The target is a polymerase nucleotidyl transferase domain-containing protein from unclassified Elusimicrobiota.

Target sequence: MSKKEILKTKQIIQKLFLSKNLRLDNIVIYGSSIKKLQNPDSDIDIMVISKDLRNKDIFEKIQLTRGIHRELVRQIKKPIDILYYSDKEWNNNSSLIVNIAKNEGFSLLK

Starting nanobody, numbered sequentially along the chain: QVQLQESGGGLVQAGGSLRLSCAASGNFSSLYILGWYRQAPGKEREFVAAIDLDGKTSYADSVKGRFTISRDNAKNTVYLQMNSLKPEDTAVYYCASLNRGYWGQGTQVTVSS

Predicted complex (target, then binder):
């Protein structure tokens, strides 16, 4: 994942969260995106953290974040894997994938 | 690239049961959120159920208590167990990867009265 792709990814997510009136607490890139890209066709693995996702189930999160995945794919032109969690879910040890992102990930907002 | 292939659809009498399967090819471990949607003739596609990699589930109100979603990560497969079927459950059922935006081709379920 190039520096330009990272910046563009950050800008798109910031813009769309703002337009949806959703607070954006963190954006984390993880998985193969962190380990030097071995293949330009590799997926981009993204985790987005927002306190406005507290107490939301899978479907509610999908509805609140609708359109973001499509816009990322359209502009980055790479396969996008994106997950959404609340700040409470991020801070708890309740999910294996959150722990992977914490241990291996790189924050775009810090 | 990931491909999703549904199976298990068919004709069943009201009150009956049916189990749908969705086999995923490619990198299954990246399919963190898998789900089922359905579309009846003349209606918009609607959410049915979803399951994440940790086993957390979400169901539409219309199917709660009757349908169960599950996943077998060793077999790269997600299932939808449909019990107490009603004629209004008649639809094409689609498997989807919700974090990656991939869709299967659908399988027809028809519930006769």
């Amino acid at each position: 994942m190039s520096k330009k792709e990272i910046l563009k990814t950050k800008q798109i997510i910031q813009k769309l969260f703002l337009s949806k009136n959703l607070r954006l607490d963190n954006i984390v890139i993880y998985g193969s995106s962190i380990k030097k890209l071995q293949n330009p066709d590799s997926d981009i693995d993204i985790m987005v953290i927002s306190k406005d996702l507290r107490n939301k189930d899978i479907f509610e999160k999908i509805q609140l974040t609708r359109g973001i995945h499509r816009e990322l794919v359209r502009q980055i032109k790479k396969p996008i894997d994106i997950l959404y969690y609340s700040d409470k879910e991020w801070n708890n040890n309740s999910s294996l994938i959150v722990n992977i992102a914490k241990n291996e990930g790189f924050s775009l907002l810090k | 690239q990931v491909q999703l292939q549904e199976s298990g659809g068919g004709l069943v009498q009201a009150g009956g049961s049916l189990r749908l399967s969705c086999a995923a090819s490619g990198n299954f471990s990246s399919l963190y959120i898998l789900g089922w949607y359905r579309q009846a003739p003349g209606k918009e596609r609607e959410f049915v159920a979803a399951i994440d990699l940790d086993g957390k589930t979400s169901y539409a109100d219309s199917v709660k208590g009757r349908f169960t979603i599950s996943r077998d990560n060793a077999k790269n497969t997600v299932y939808l167990q449909m019990n107490s079927l009603k004629p209004e459950d008649t639809a094409v059922y689609y498997c989807a990867s919700l974090n990656r935006g991939y869709w299967g081709q659908g399988t027809q379920v028809t519930v006769s009265s």

All structures and outcomes here are computed predictions, plausible but unverified by measurement.

Is the mutant with Tyr32→Ser, Asp54→Asn and Asn99→Leu predicted to retain less affinity than its parent, the starting nanobody?

Result: Yes, far less. In the parent, Tyr32 in CDR1 lies against the target's Asp81, Leu83 and Ile97. Asp54 in CDR2 hydrogen-bonds to target Ser95 and the Leu96 backbone, and Asn99 in CDR3 bonds to target Asp81 and the Ile82 backbone. The mutant cannot be placed reliably, and no single mutation can be blamed.

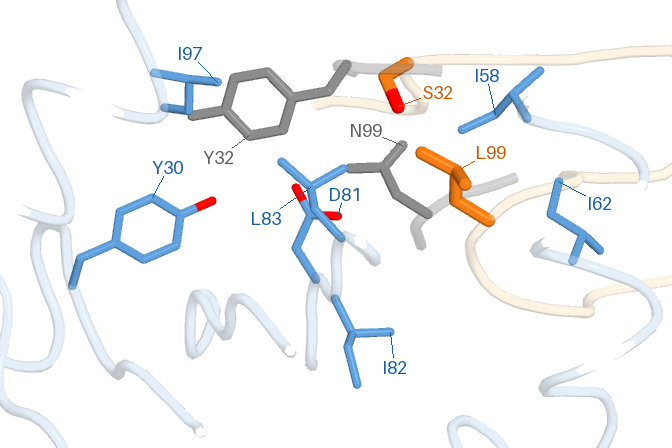
Asn99→Leu and Tyr32→Ser, with old side chains gray, new ones orange, and target residues including Asp81, Leu83 and Ile97 blue. In every panel, a dashed line is a polar contact in that particular model; the text follows the consensus of the predictions, so the two can differ.

Does Asp54→Ile alone do anything to predicted binding?

Result: Yes, it weakens it greatly, leaving no dependable pose. Isoleucine's hydrocarbon side chain cannot accept hydrogen bonds from the target's Ser95 or Leu96 backbone, which probably accounts for the loss.

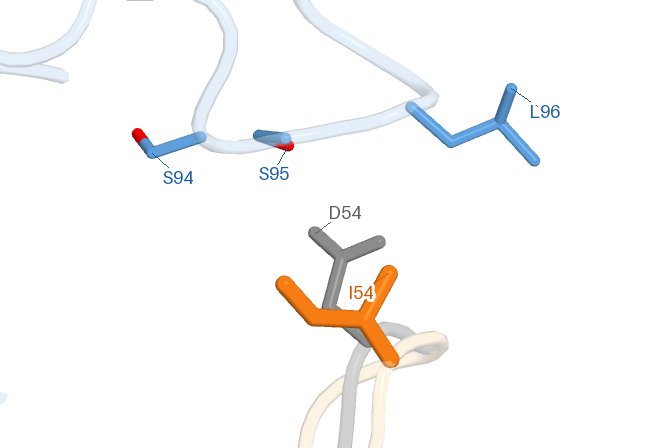
Asp54→Ile laid onto the parent's pose, beside target Ser94, Ser95 and Leu96.

Is the Asp54→Arg mutant a weaker or stronger partner for the target?

Result: Much weaker, the prediction suggests, and its placement is uncertain. Arginine is polar, but it is long, positive and a hydrogen-bond donor, whereas the site at target Ser95 and Leu96 seems to suit a short acceptor.

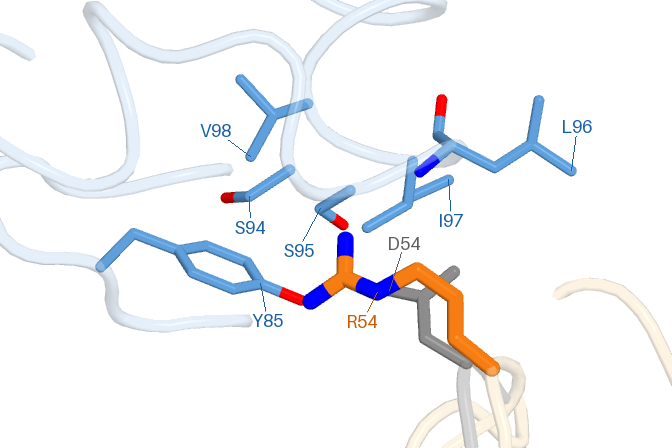
Asp54→Arg laid onto the parent's pose, near target Tyr85, Ser95, Leu96 and Ile97.

Do Ser30→Ile, Tyr32→Arg and Asp54→Val undermine what the parent does well?

Result: Yes, predicted binding suffers badly, and no clear pose emerges. The parent's Ser30 in CDR1 only grazes target Asp81. The other mutations put a charge where a ring met target Leu83 and Ile97, and again remove the acceptor facing target Ser95. Either could hurt, but their effects cannot be separated.

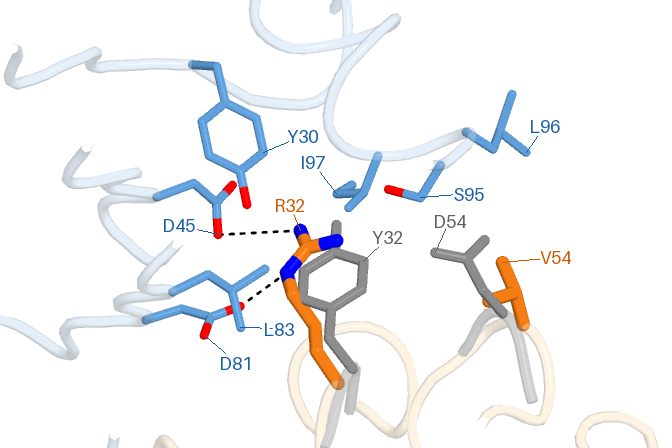
Tyr32→Arg and Asp54→Val, with target Asp81, Leu83, Ser95, Leu96 and Ile97.

Do Ser30→Trp, Asp54→Glu and Arg100→Tyr leave affinity intact?

Result: No, predicted affinity drops sharply. Glu54 keeps the hydrogen bonds to target Ser95 and Leu96, while Trp30 merely brushes target Asp81, Ile97 and Ile100. In CDR3, Tyr100 keeps the backbone bond to target His69 but loses arginine's salt bridge to target Asp43. That lost charge pair is a plausible cause, though this mutant does not isolate it.

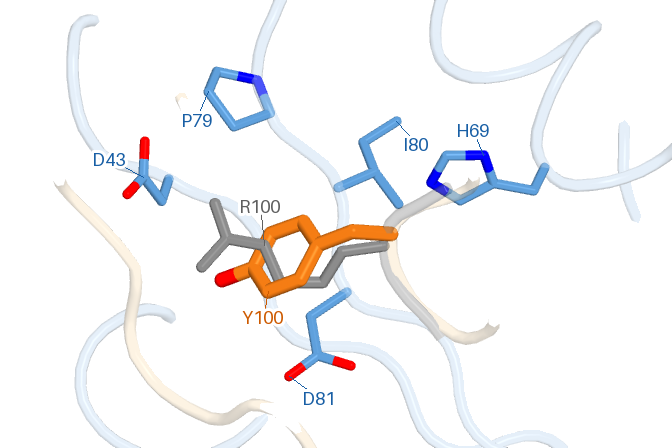
Arg100→Tyr beside target Asp43, His69 and Asp81.

Is the Ser29→Arg mutant a stronger binder?

Result: Yes, it is predicted to be stronger, and it becomes the parent. Ser29 in CDR1 has no lasting contact, whereas arginine reaches far enough to rest on target Ile97 and form a salt bridge with target Glu104. Its neighbours gain too: binder Phe28 settles against target Leu96 and Ile100, and binder Tyr32 hydrogen-bonds to target Tyr85.

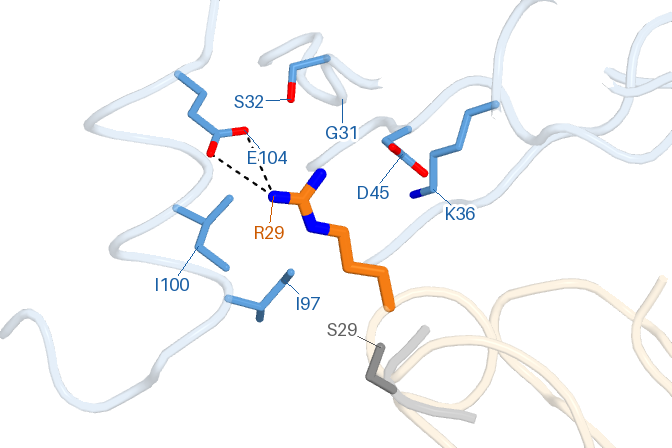
Ser29→Arg, with the old binder laid onto the new pose, near target Asp45, Ile97 and Glu104.

Does the Arg29→Tyr mutant retain less affinity than this parent?

Result: Yes, it is predicted to retain less, so Arg29 stays. Tyrosine only skims target Leu37, giving up target Ile97 and the Glu104 salt bridge. The contacts just gained by binder Phe28 and Tyr32 also vanish. Bulk alone seems insufficient here, and a flexible positive side chain may help seat the whole loop.

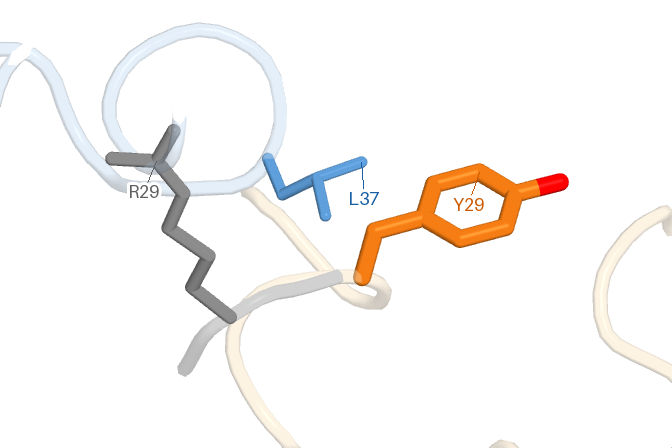
Arg29→Tyr, with the old binder laid onto the new pose, near target Leu37.

Do Ile33→Val, Asn99→Thr and Gly101→Leu do anything to binding at all?

Result: Yes, they greatly strengthen predicted binding, and all three join Arg29 in the new parent. Val33 in CDR1 keeps contact with target Ile58 but lets go of Leu83. Thr99 loses the hydrogen bond to target Asp81, yet still lies against Asp81 and Leu83 and pairs backbone to backbone with Ile82. Leu101 in CDR3 rests on target His69, which glycine hardly reaches.

The contacts of CDR1 also shift. Binder Asn27 and Ser30 gain hydrogen bonds to target Asp43, and Arg29 trades target Glu104 for Asp45. Binder Phe28 leaves target Leu96, and Tyr32 loses its bond to target Tyr85. The added packing and new polar contacts may both help, but the credit belongs to the mutations as a set.

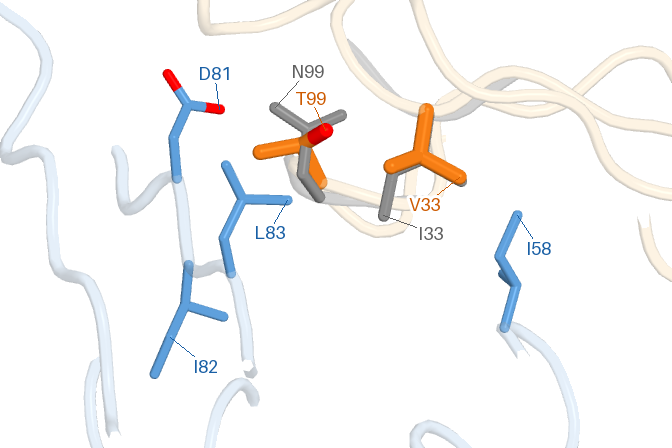
Asn99→Thr and Ile33→Val, with target Ile58, Asp81, Ile82 and Leu83.

Is the Ser58→Gly mutant a weaker or stronger partner?

Result: Apparently neither, by prediction, and the parent is kept. Ser58 in CDR2 hydrogen-bonds to target Asp57 and the Phe59 backbone and sits against Ile58. Glycine makes only faint contact with these, while the binder's framework Phe47 picks up target Ile62. The serine's bonds seem dispensable, or else are offset by that gain.

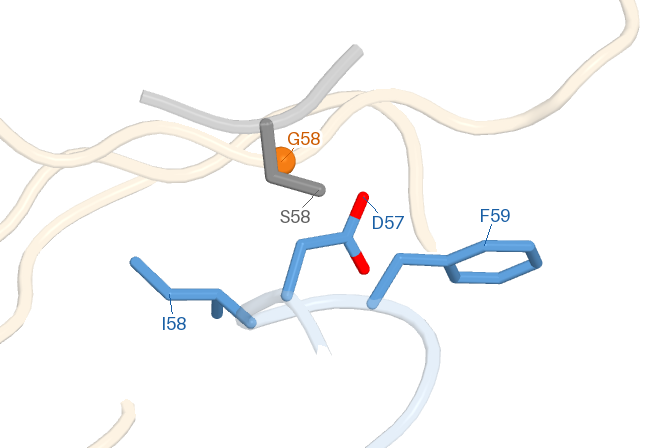
Ser58→Gly beside target Asp57, Ile58 and Phe59.

Does Arg100→Tyr on its own undermine what the parent does well?

Result: Yes, it severely undermines modelled binding, and the mutant has no trustworthy pose. In this parent, Arg100 forms salt bridges with both Asp43 and Asp81 of the target. Neutral tyrosine can replace neither, which points to charge as the missing ingredient.

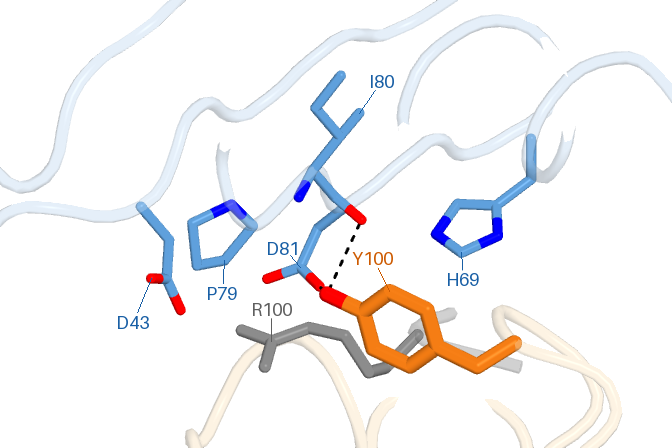
Arg100→Tyr with target Asp43, His69, Pro79, Ile80 and Asp81.

Does Arg100→Trp leave the binder's affinity intact?

Result: No, computed affinity falls steeply. Tryptophan spreads over target Asp43, Pro79, Ile80 and Asp81, but the salt bridges and the backbone bond to target His69 are gone. Covering this acidic patch with a ring appears a poor substitute for matching its charge.

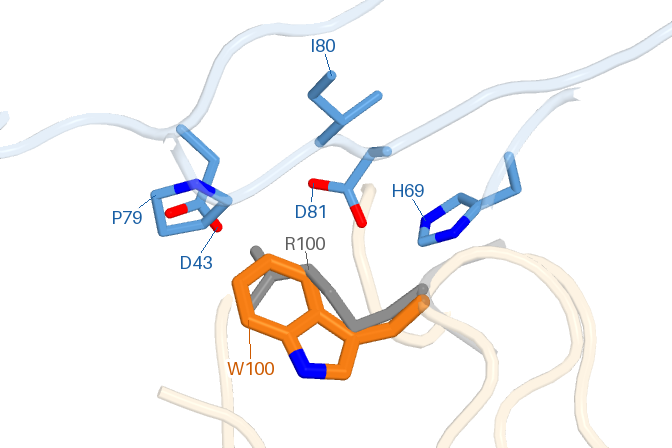
Arg100→Trp with target Asp43, His69, Pro79, Ile80 and Asp81.

Is the Ser58→Lys mutant a stronger binder?

Result: No, it is predicted to be far weaker and cannot be positioned with confidence. Lysine might seem a natural partner for target Asp57, to which the serine bonds. Since glycine is tolerated here, the likelier problem is too little room beside target Asp57, Ile58 and Phe59, rather than lost hydrogen bonds.

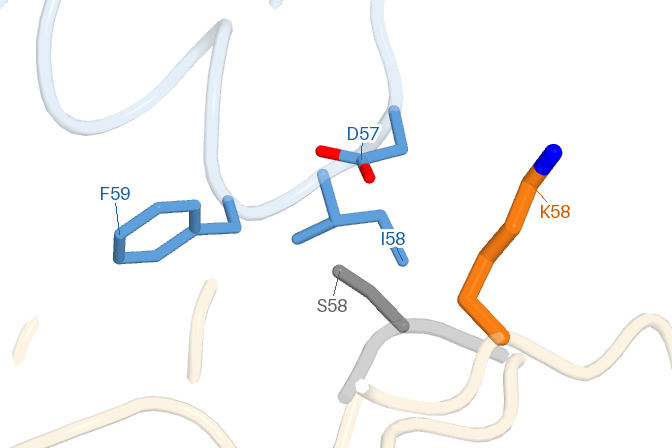
Ser58→Lys beside target Asp57, Ile58 and Phe59.

Does the Asn27→His mutant retain less affinity than the parent?

Result: No, it is expected to retain about the same, and it is not carried forward. Histidine loses this CDR1 position's hydrogen bond to target Asp43 and finds no stable partner. Meanwhile, binder Asp54 regains a bond to the target's Leu96 backbone that this parent lacks. The Asn27 bond appears nonessential.

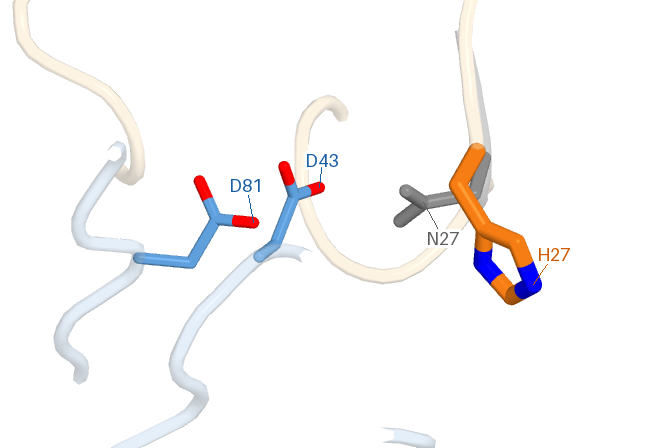
Asn27→His near target Asp43 and Asp81.

Does Phe28→Leu do anything to binding at all?

Result: Not really, it is predicted to be neutral, and Phe28 stays. The CDR1 ring lies against target Ile97 and Ile100, whereas leucine only brushes these and Leu96. Binder Arg29 also loses its contact with target Ile97. The contacts do not explain why this costs so little.

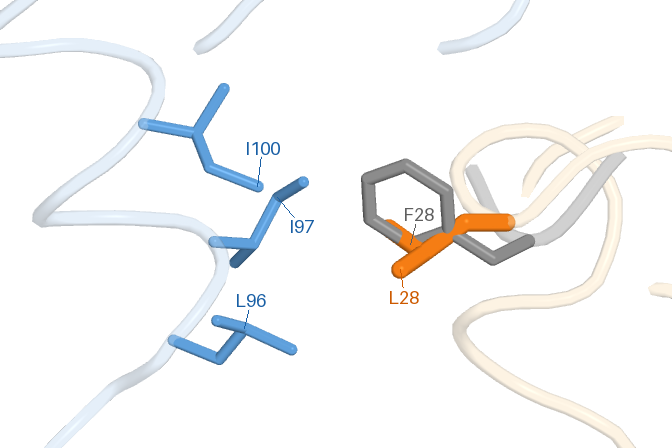
Phe28→Leu beside target Leu96, Ile97 and Ile100.

Is the mutant with Tyr32→Pro, Thr99→Asn and Leu101→Phe a weaker or stronger partner?

Result: Far weaker, it appears from the prediction. Pro32 still meets target Leu83 and Ile97 but loses tyrosine's hydrogen bond to the Ile97 backbone. Asn99 restores the bond to target Asp81, and Phe101 stays on target His69. Elsewhere, binder Asp54 and Arg100 gain contacts, but Asn27 loses target Asp43 and Phe28 loses target Ile97 and Ile100. Proline may distort CDR1, although the other mutations could share the blame.

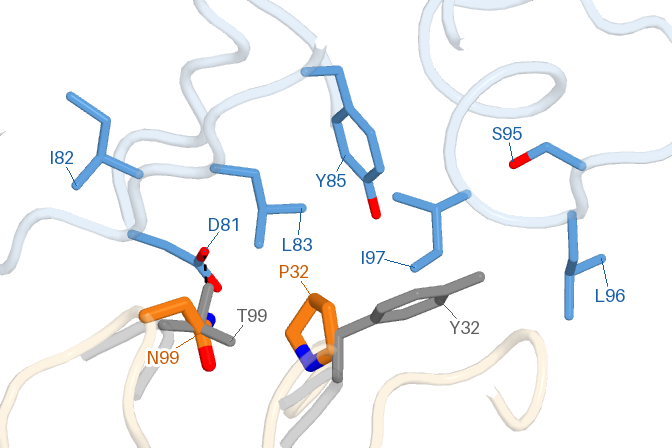
Thr99→Asn and Tyr32→Pro, with target Asp81, Ile82, Leu83 and Ile97.

Do Ser30→Lys, Tyr32→Val and Asp52→Tyr undermine what the parent does well?

Result: Yes, predicted binding is much poorer, with no reliable pose, so the parent stands. Its Ser30 hydrogen-bonds to target Asp43 and Asp81, its Tyr32 engages target Leu83 and Ile97, and its Asp52 in CDR2 just grazes target Ile58. Lysine and tyrosine may crowd their sites, and valine lacks the old ring's reach and hydroxyl, but the cause remains unresolved.

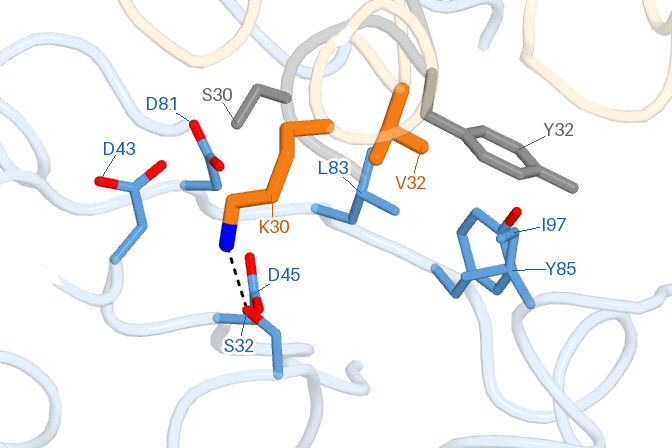
Tyr32→Val and Ser30→Lys, with target Asp43, Asp81, Leu83 and Ile97.

The best design overall carries Ser29→Arg, Ile33→Val, Asn99→Thr and Gly101→Leu, and is predicted to bind far better than the starting nanobody.

Final sequence: QVQLQESGGGLVQAGGSLRLSCAASGNFRSLYVLGWYRQAPGKEREFVAAIDLDGKTSYADSVKGRFTISRDNAKNTVYLQMNSLKPEDTAVYYCASLTRLYWGQGTQVTVSS

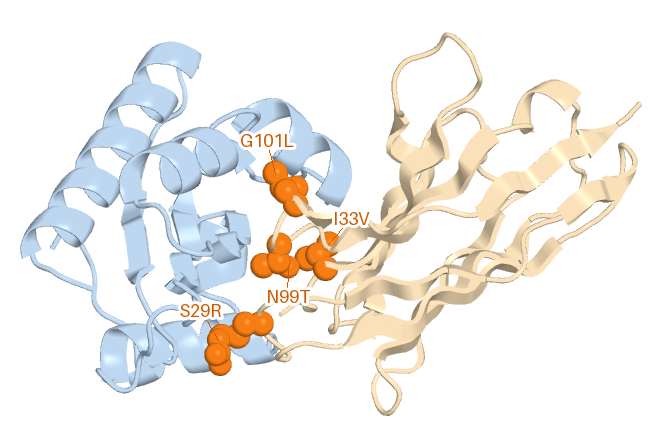
The final complex, with the target pale blue, the binder pale orange and the side chains that differ from the start as orange spheres.

What does this target want from a binder?

The predictions favor arginines facing its acidic residues: binder Arg100 at target Asp43 and Asp81, and binder Arg29 at target Asp45 or Glu104. They also favor a hydrogen-bond acceptor at binder position 54, facing target Ser95. Aspartate is the best-supported choice, since glutamate and asparagine appear only alongside other mutations.

Around these anchors, the favored design sets Tyr32 against target Leu83 and Ile97 and bonds Ser30 to target Asp43 and Asp81. Its Val33, Phe47, Ala50 and Leu98 cover the target's hydrophobic Ile58, Phe59 and Ile62. Thr99 pairs with the target's strand at Ile82 and Leu101 rests on target His69, and both are best kept together with Val33.

Binder positions 27 and 28 tolerate histidine and leucine respectively, and position 58 seems to need a small residue. The predictions argue against aromatic replacements for Arg29 or Arg100, isoleucine or arginine at 54, and lysine at 58. Replacing Tyr32 also looks risky, though that evidence comes only from combined mutations.